# Fitting a helical minibinder to the W2 domain of eIF5

How does a small protein cover a surface where oily side chains sit among charged ones? Burying the first kind is favorable, but stripping water from the second is costly unless they find new partners. This site on the W2 domain of rat eukaryotic translation initiation factor 5 (eIF5) poses that problem to a 67-residue minibinder.

Target sequence: ERTVEERVNILFDFVKKKKEEGIIDSSDKDIVAEAERLDVKAMGPLVLTEVLFDEKIREQIKKYRRHFLRFCHNNKKAQRYLLHGLECVVAMHQAQLISKIPHILKEMYDADLLEEEVIISWSEKASKKYVSKELAKEIRVKAEPFIKWLKEAEEESSGG

Starting binder: SDEEIVEKLKDEAYKLLAQKNYSEEDKKKILSLLFEMLEILKNSKDEDDILLKIIAILRIKRVLEQQ

Modelled complex:
Amino acid sequence: ERTVEERVNILFDFVKKKKEEGIIDSSDKDIVAEAERLDVKAMGPLVLTEVLFDEKIREQIKKYRRHFLRFCHNNKKAQRYLLHGLECVVAMHQAQLISKIPHILKEMYDADLLEEEVIISWSEKASKKYVSKELAKEIRVKAEPFIKWLKEAEEESSGG
Amino acid sequence: SDEEIVEKLKDEAYKLLAQKNYSEEDKKKILSLLFEMLEILKNSKDEDDILLKIIAILRIKRVLEQQ
Repeated sequence: ERTVEERVNILFDFVKKKKEEGIIDSSDKDIVAEAERLDVKAMGPLVLTEVLFDEKIREQIKKYRRHFLRFCHNNKKAQRYLLHGLECVVAMHQAQLISKIPHILKEMYDADLLEEEVIISWSEKASKKYVSKELAKEIRVKAEPFIKWLKEAEEESSGG
Repeated sequence: SDEEIVEKLKDEAYKLLAQKNYSEEDKKKILSLLFEMLEILKNSKDEDDILLKIIAILRIKRVLEQQ
């Protein structure tokens, strides 16, 4: 009987192997199937961000859109894990990424990986579990221009 | 309490990770703190603790791969 953390670790190694073998671009279906087999599908985006994202995250969001969408489409829990994965990537690449947070969020939103409700909820509560308390707060402060833009865009269109 | 100890270990590890550049000594300390966190939490089935274990594991793997 595997624990949740053991199952997530197995998924991580699975994704890492696909990347090392140079077949990650064609492995989107295999990755989600493995996450489903392991019963950790909602945490898929957290694993994907750890394996696939570094300081080049803005282009990597475009490159791996299909991989993330298989987890995040109509799945708010997976979207929350994507945002927390973003925090973790920023923590590991703070000098390069901290000022780019609004642009990264815009890229994820435009890629249909994040719903407005999820982003707003995340912005209103700084979690201390993924990164330091100070960094979590700074990330939300840096996100403020995007949050303002997002709220103004929703006022112009119905839905939400 | 275990919760207070874990929070302190987490905050110290994350503070070191936030440095622009960290030394090999800092790298060893980060790993030590995260492994200690995992040991304290090893049998916990609390959802928040499971998440902390997951993040610690992923962080350890990430730090070890940065050679």

Nothing here is measured: every structure and outcome comes from a model that predicts structures. The binder meets the target through helices 1 and 3. Each mutant is built on and compared with the baseline, the best design so far. Swapped residues always belong to the binder, and the partners they touch to the target.

## Mutant 1

Arg59Val comes with Val63Met, both in helix 3. Arg59 forms a salt bridge with target Glu50 and touches Cys88 and Met92; Val63 has no lasting contact.

The mutant is less likely to bind, by the model. Val59 only grazes Glu50, and Met63 finds no partner. The lost bridge is a plausible cause, though the swaps are not separated.

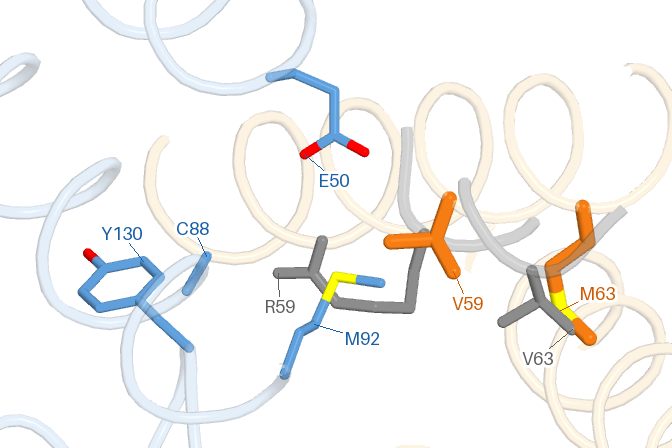
Arg59Val and Val63Met, old side chains gray and new ones orange, with target Glu50, Cys88 and Met92 in blue. Each close-up shows one of several predicted models, with close polar atoms joined by dashes; the discussion ignores those that don't recur across predictions.

## Mutant 2

Ile54Met changes a helix 3 residue lying against target Glu5, Val8 and Met43.

By the model, binding becomes less likely. Methionine keeps those partners and adds Tyr81, so lost contact is not the explanation. Perhaps the stiffer, branched isoleucine fits at less cost.

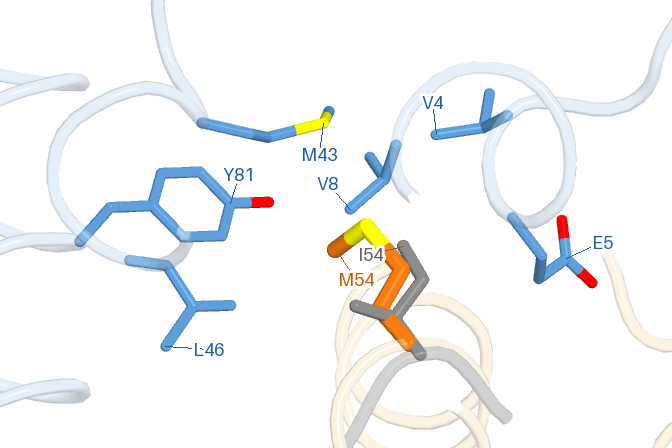
Ile54Met with target Glu5, Val8, Met43 and Tyr81.

## Mutant 3

Leu58Phe lies one turn along, where leucine touches target Phe12 and Glu50.

The model finds this mutant more likely to bind, and it becomes the baseline. The ring keeps both partners and reaches Val8 and Val47. Fuller hydrophobic packing probably outweighs two losses: binder Leu17 leaves target Met92, and binder Arg59 stops bridging to Glu50.

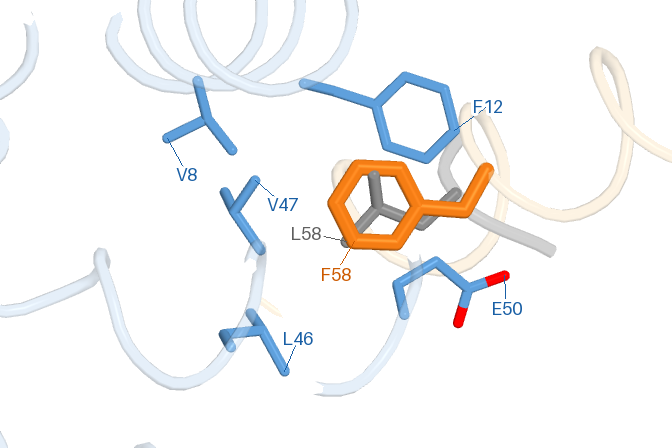
Leu58Phe with target Val8, Phe12, Val47 and Glu50.

## Mutant 4

Ile50Arg and Arg62Leu move a positive charge along helix 3. Ile50 rests on target Val4, while Arg62 pairs with Glu50 and touches Met92.

Predicted binding is less likely. Arg50 adds a bridge to Glu5, Leu62 meets Phe12 and Glu50, and binder Arg59 regains its bridge. A charge beside nonpolar Val4 may be costly, but either swap could be responsible.

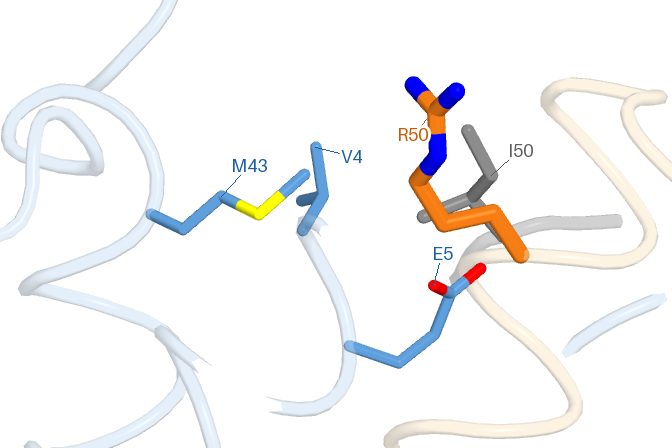
Ile50Arg with target Val4, Glu5 and Met43.

## Mutant 5

Arg59Val now comes alone. In this baseline, Arg59 only brushes target Cys88, Met92 and Tyr130.

The modelled chance of binding is about the same, and the baseline stands. Valine makes no persistent contact, but with the arginine's bridge already absent, there is presumably little to lose.

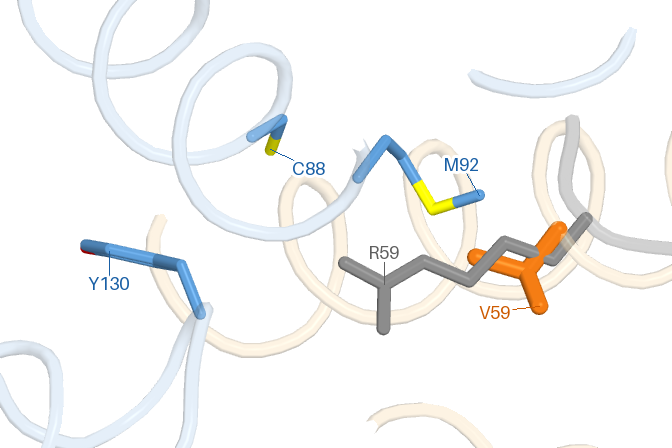
Arg59Val with target Cys88, Met92 and Tyr130.

## Mutant 6

Ile54Leu, Ile55Ala and Phe58Met reshape the middle of helix 3. Ile54 touches target Glu5, Val8 and Met43; Ile55 touches Cys88 and Tyr130; Phe58 covers Val8, Phe12, Val47 and Glu50.

This combination is less likely to bind, by the model. Leu54 adds Leu46, but Ala55 loses Cys88, and Met58 loses Val8 and Val47. Thinner packing overall is a reasonable explanation.

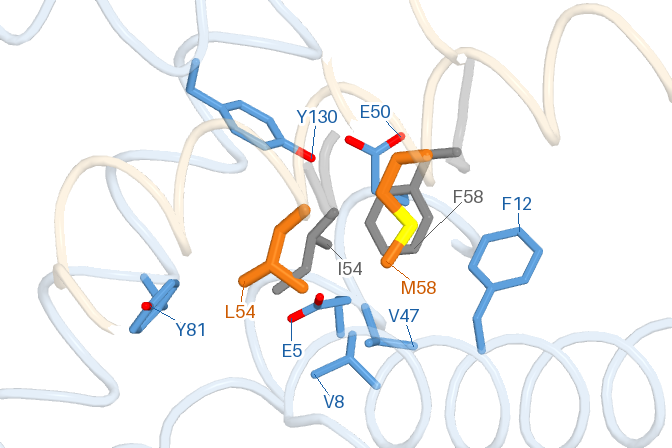
Ile54Leu and Phe58Met with target Val8, Phe12, Val47 and Glu50.

## Mutant 7

Leu51Met, Lys53His and Ile54Trp come together. Leu51 contacts target Leu46, Tyr81, His84 and Tyr130; Lys53 bridges to Glu5; Ile54 sits against Glu5, Val8 and Met43.

The model makes binding less likely. Met51 trades His84 for Val8 and Met43, and His53 hydrogen-bonds to Glu5. Trp54 spreads to Phe12 and Val47, while binder Phe58 loses Val47. Crowding by tryptophan, or the missing salt bridge, may explain the decline.

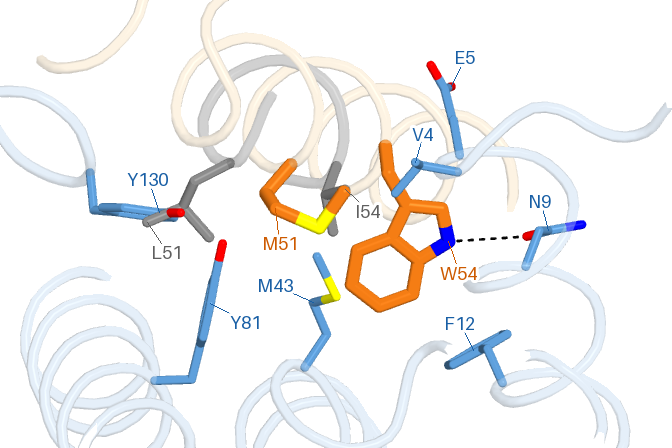
Ile54Trp and Leu51Met with target Asn9, Phe12, Met43 and Tyr81.

## Mutant 8

Lys61Arg and Arg62Glu sit late in helix 3. Lys61 hydrogen-bonds to target Asn9, leans on Phe12 and bridges to Asp13; Arg62 pairs with Glu50 and touches Met92.

The prediction hardly moves, and neither swap is kept. Arg61 retains lysine's partners but nears positive Lys16, while Glu62 faces negative Glu50. Binder Arg59 resumes its bridge to Glu50, which may offset these repulsions.

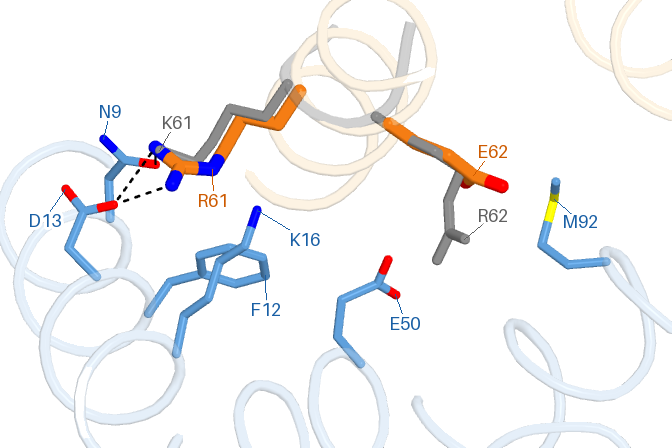
Lys61Arg and Arg62Glu with target Asp13, Lys16 and Glu50.

## Mutant 9

Ile50Tyr and Glu65Asp alter opposite ends of helix 3, where Ile50 touches target Val4 and Glu65 pairs with Lys16.

Binding is about as likely as before, by the model, so the baseline stays. Both contacts survive, suggesting that these edges tolerate changes in size.

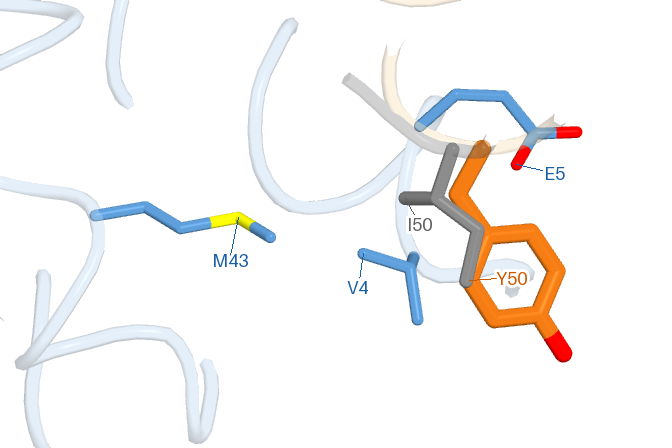
Ile50Tyr with target Val4, Glu5 and Met43.

## Mutant 10

Lys61Asp reverses the charge of the residue touching target Asn9, Phe12 and Asp13.

The model sees little difference, and lysine stays. Asp61 loses Asn9 and Asp13, keeps Phe12 and bridges to Lys16. With both charges nearby, the target can apparently partner either sign.

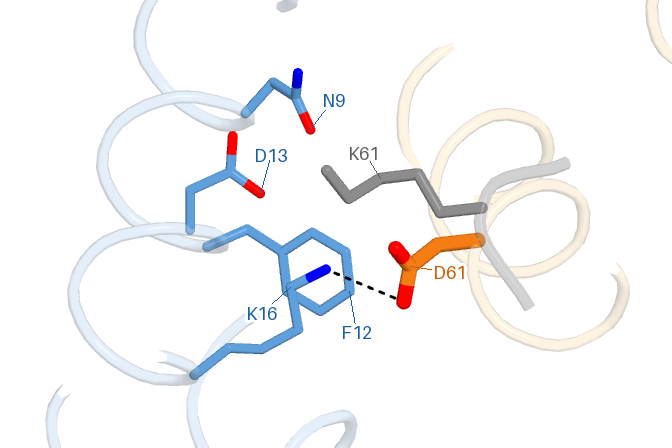
Lys61Asp with target Asn9, Phe12, Asp13 and Lys16.

## Mutant 11

Ile54Trp is paired with Lys61Leu. Ile54 contacts target Glu5, Val8 and Met43, and Lys61 contacts Asn9, Phe12 and Asp13.

By the model, this mutant is far less likely to bind. Trp54 leaves Glu5 and Met43 for the region around Phe12 and Val47, and binder Phe58 again loses Val47. Leu61 holds no steady contact. Disturbed packing and lost polar bonds probably add up.

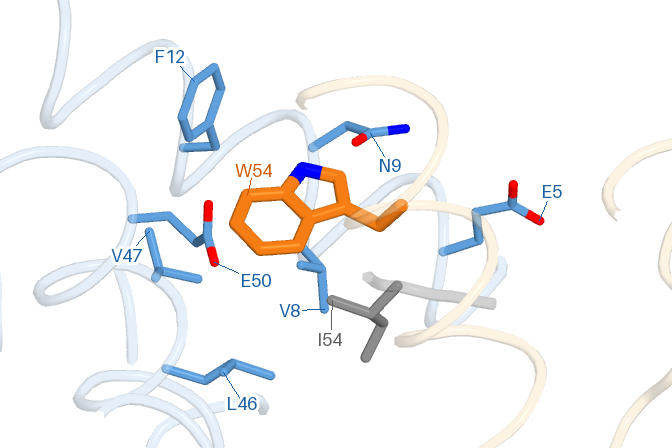
Ile54Trp with target Val8, Asn9, Phe12, Val47 and Glu50.

## Mutant 12

Asp48Lys and Ile50Val sit early in helix 3. Asp48 hydrogen-bonds to Tyr130 in a target loop, and Ile50 touches Val4.

Binding is more likely in the model, and both swaps enter the baseline. Lys48 lies against Lys129, Val50 keeps Val4, and binder Arg59 bridges to Glu50 again. That distant bridge may help; the local contacts do not explain the gain.

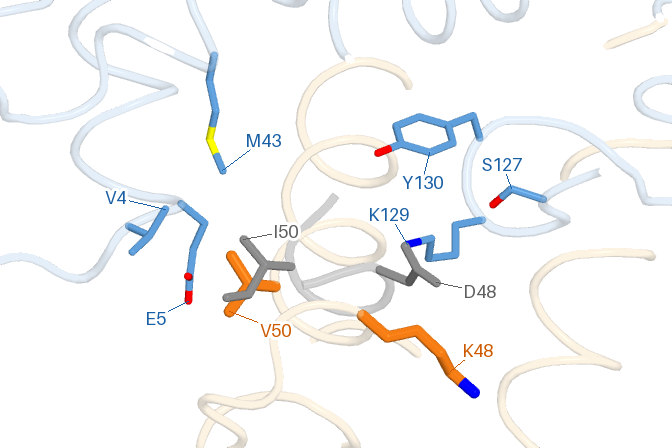
Ile50Val and Asp48Lys with target Val4, Lys129 and Tyr130.

## Mutant 13

Arg59Val returns with Lys61Tyr. Arg59 now pairs with target Glu50 and touches Met92, while Lys61 engages Asn9, Phe12 and Asp13.

The model judges the pair less likely to bind. Val59 loses both partners, and Tyr61 keeps Asn9 and Phe12 but not Asp13. Removing two salt bridges is the likely cost.

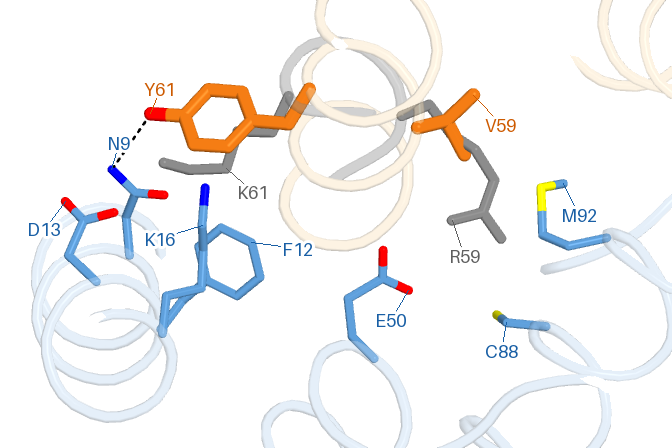
Lys61Tyr and Arg59Val with target Asn9, Asp13, Glu50 and Met92.

## Mutant 14

Arg59Phe alone replaces the arginine that contacts target Glu50 and Met92.

The result is less likely to bind, by the model. Phenylalanine still touches Met92 but cannot form the bridge. Together with the valine mutants, this suggests that arginine matters when it is paired with Glu50.

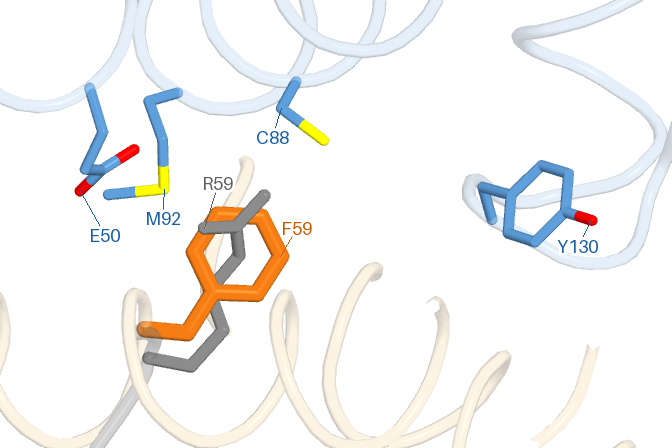
Arg59Phe with target Glu50, Cys88 and Met92.

## Mutant 15

Tyr14Phe in helix 1 joins Leu51Thr and Gln66Glu in helix 3. Tyr14 touches target Val131, Leu51 touches Tyr81 and Lys129, and Gln66 has no regular partner.

The model rates binding more likely, so all three are kept. Phe14 covers Tyr130 and Val131, Thr51 meets Tyr130 and hydrogen-bonds to Tyr81, and Glu66 stays unengaged. Binder Lys10 and Asp11 also gain loop contacts. The threonine hydroxyl and a closer loop fit may both contribute, but no swap is isolated.

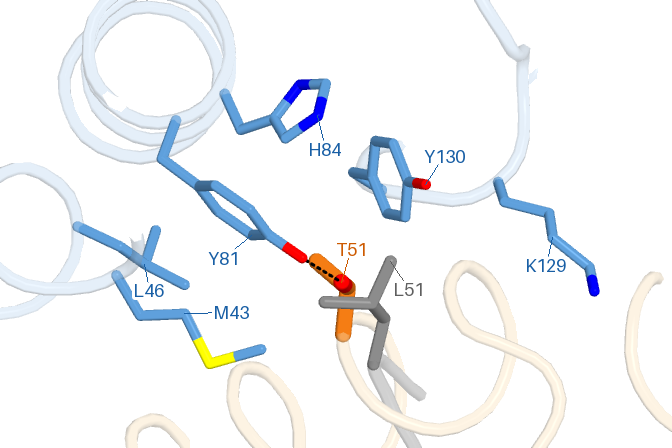
Leu51Thr with target Tyr81, Lys129 and Tyr130.

## Mutant 16

Glu7Asp in helix 1 accompanies Lys48Glu and Lys61Arg. Glu7 skims target Lys133; Lys48 lies along Ser127, Lys129 and Tyr130; Lys61 meets Asn9, Phe12 and Asp13.

The predicted likelihood of binding is essentially unchanged, and the baseline holds. Asp7 remains marginal, Glu48 bridges to Lys129, and Arg61 keeps its partners while approaching Lys16. That repulsion, and binder Phe14 losing Tyr130, may cancel the new attraction.

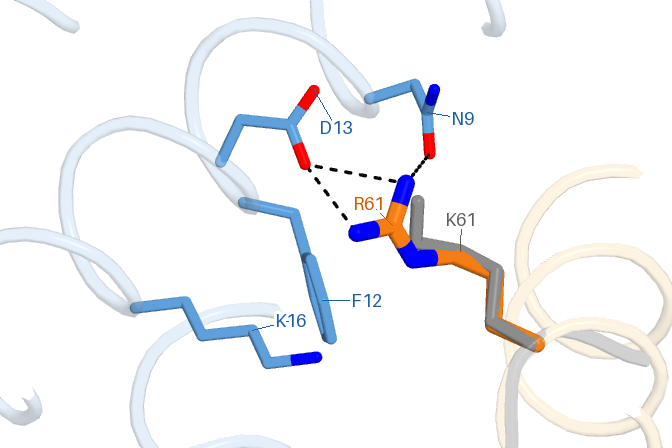
Lys61Arg with target Asn9, Phe12, Asp13 and Lys16.

## What this target wants

The best design is mutant 15, carrying Tyr14Phe, Asp48Lys, Ile50Val, Leu51Thr, Leu58Phe and Gln66Glu. By the model, it is far more likely to bind than the start, and its interface is confidently predicted.

Final binder: SDEEIVEKLKDEAFKLLAQKNYSEEDKKKILSLLFEMLEILKNSKDEKDVTLKIIAIFRIKRVLEEQ

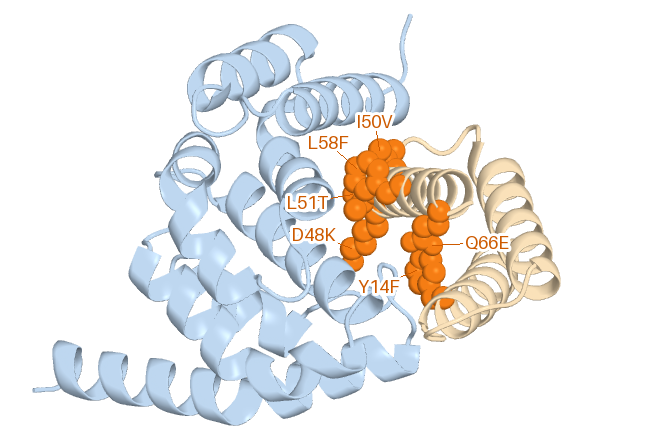
The final complex, target pale blue and binder pale orange, with side chains changed from the start as orange spheres.

The predictions favor a hydrophobic center on binder helix 3: isoleucine at 54 against target Val8 and Met43, and phenylalanine at 58 against Phe12 and Val47, with Ile55 alongside. Threonine at 51, bonded to target Tyr81, and phenylalanine at 14, against the loop, are favored as part of a group.

Around that center, binder Lys53 pairs with target Glu5, Arg59 and Arg62 with Glu50, and Glu65 with Lys16. Of these, Arg59 has the clearest support. Binder positions 48 and 61 appear to accept either charge.

The predictions argue against methionine at 54 and against removing an engaged Arg59. Less directly, through combined swaps, they also disfavor tryptophan at 54 and smaller side chains at 55 and 58.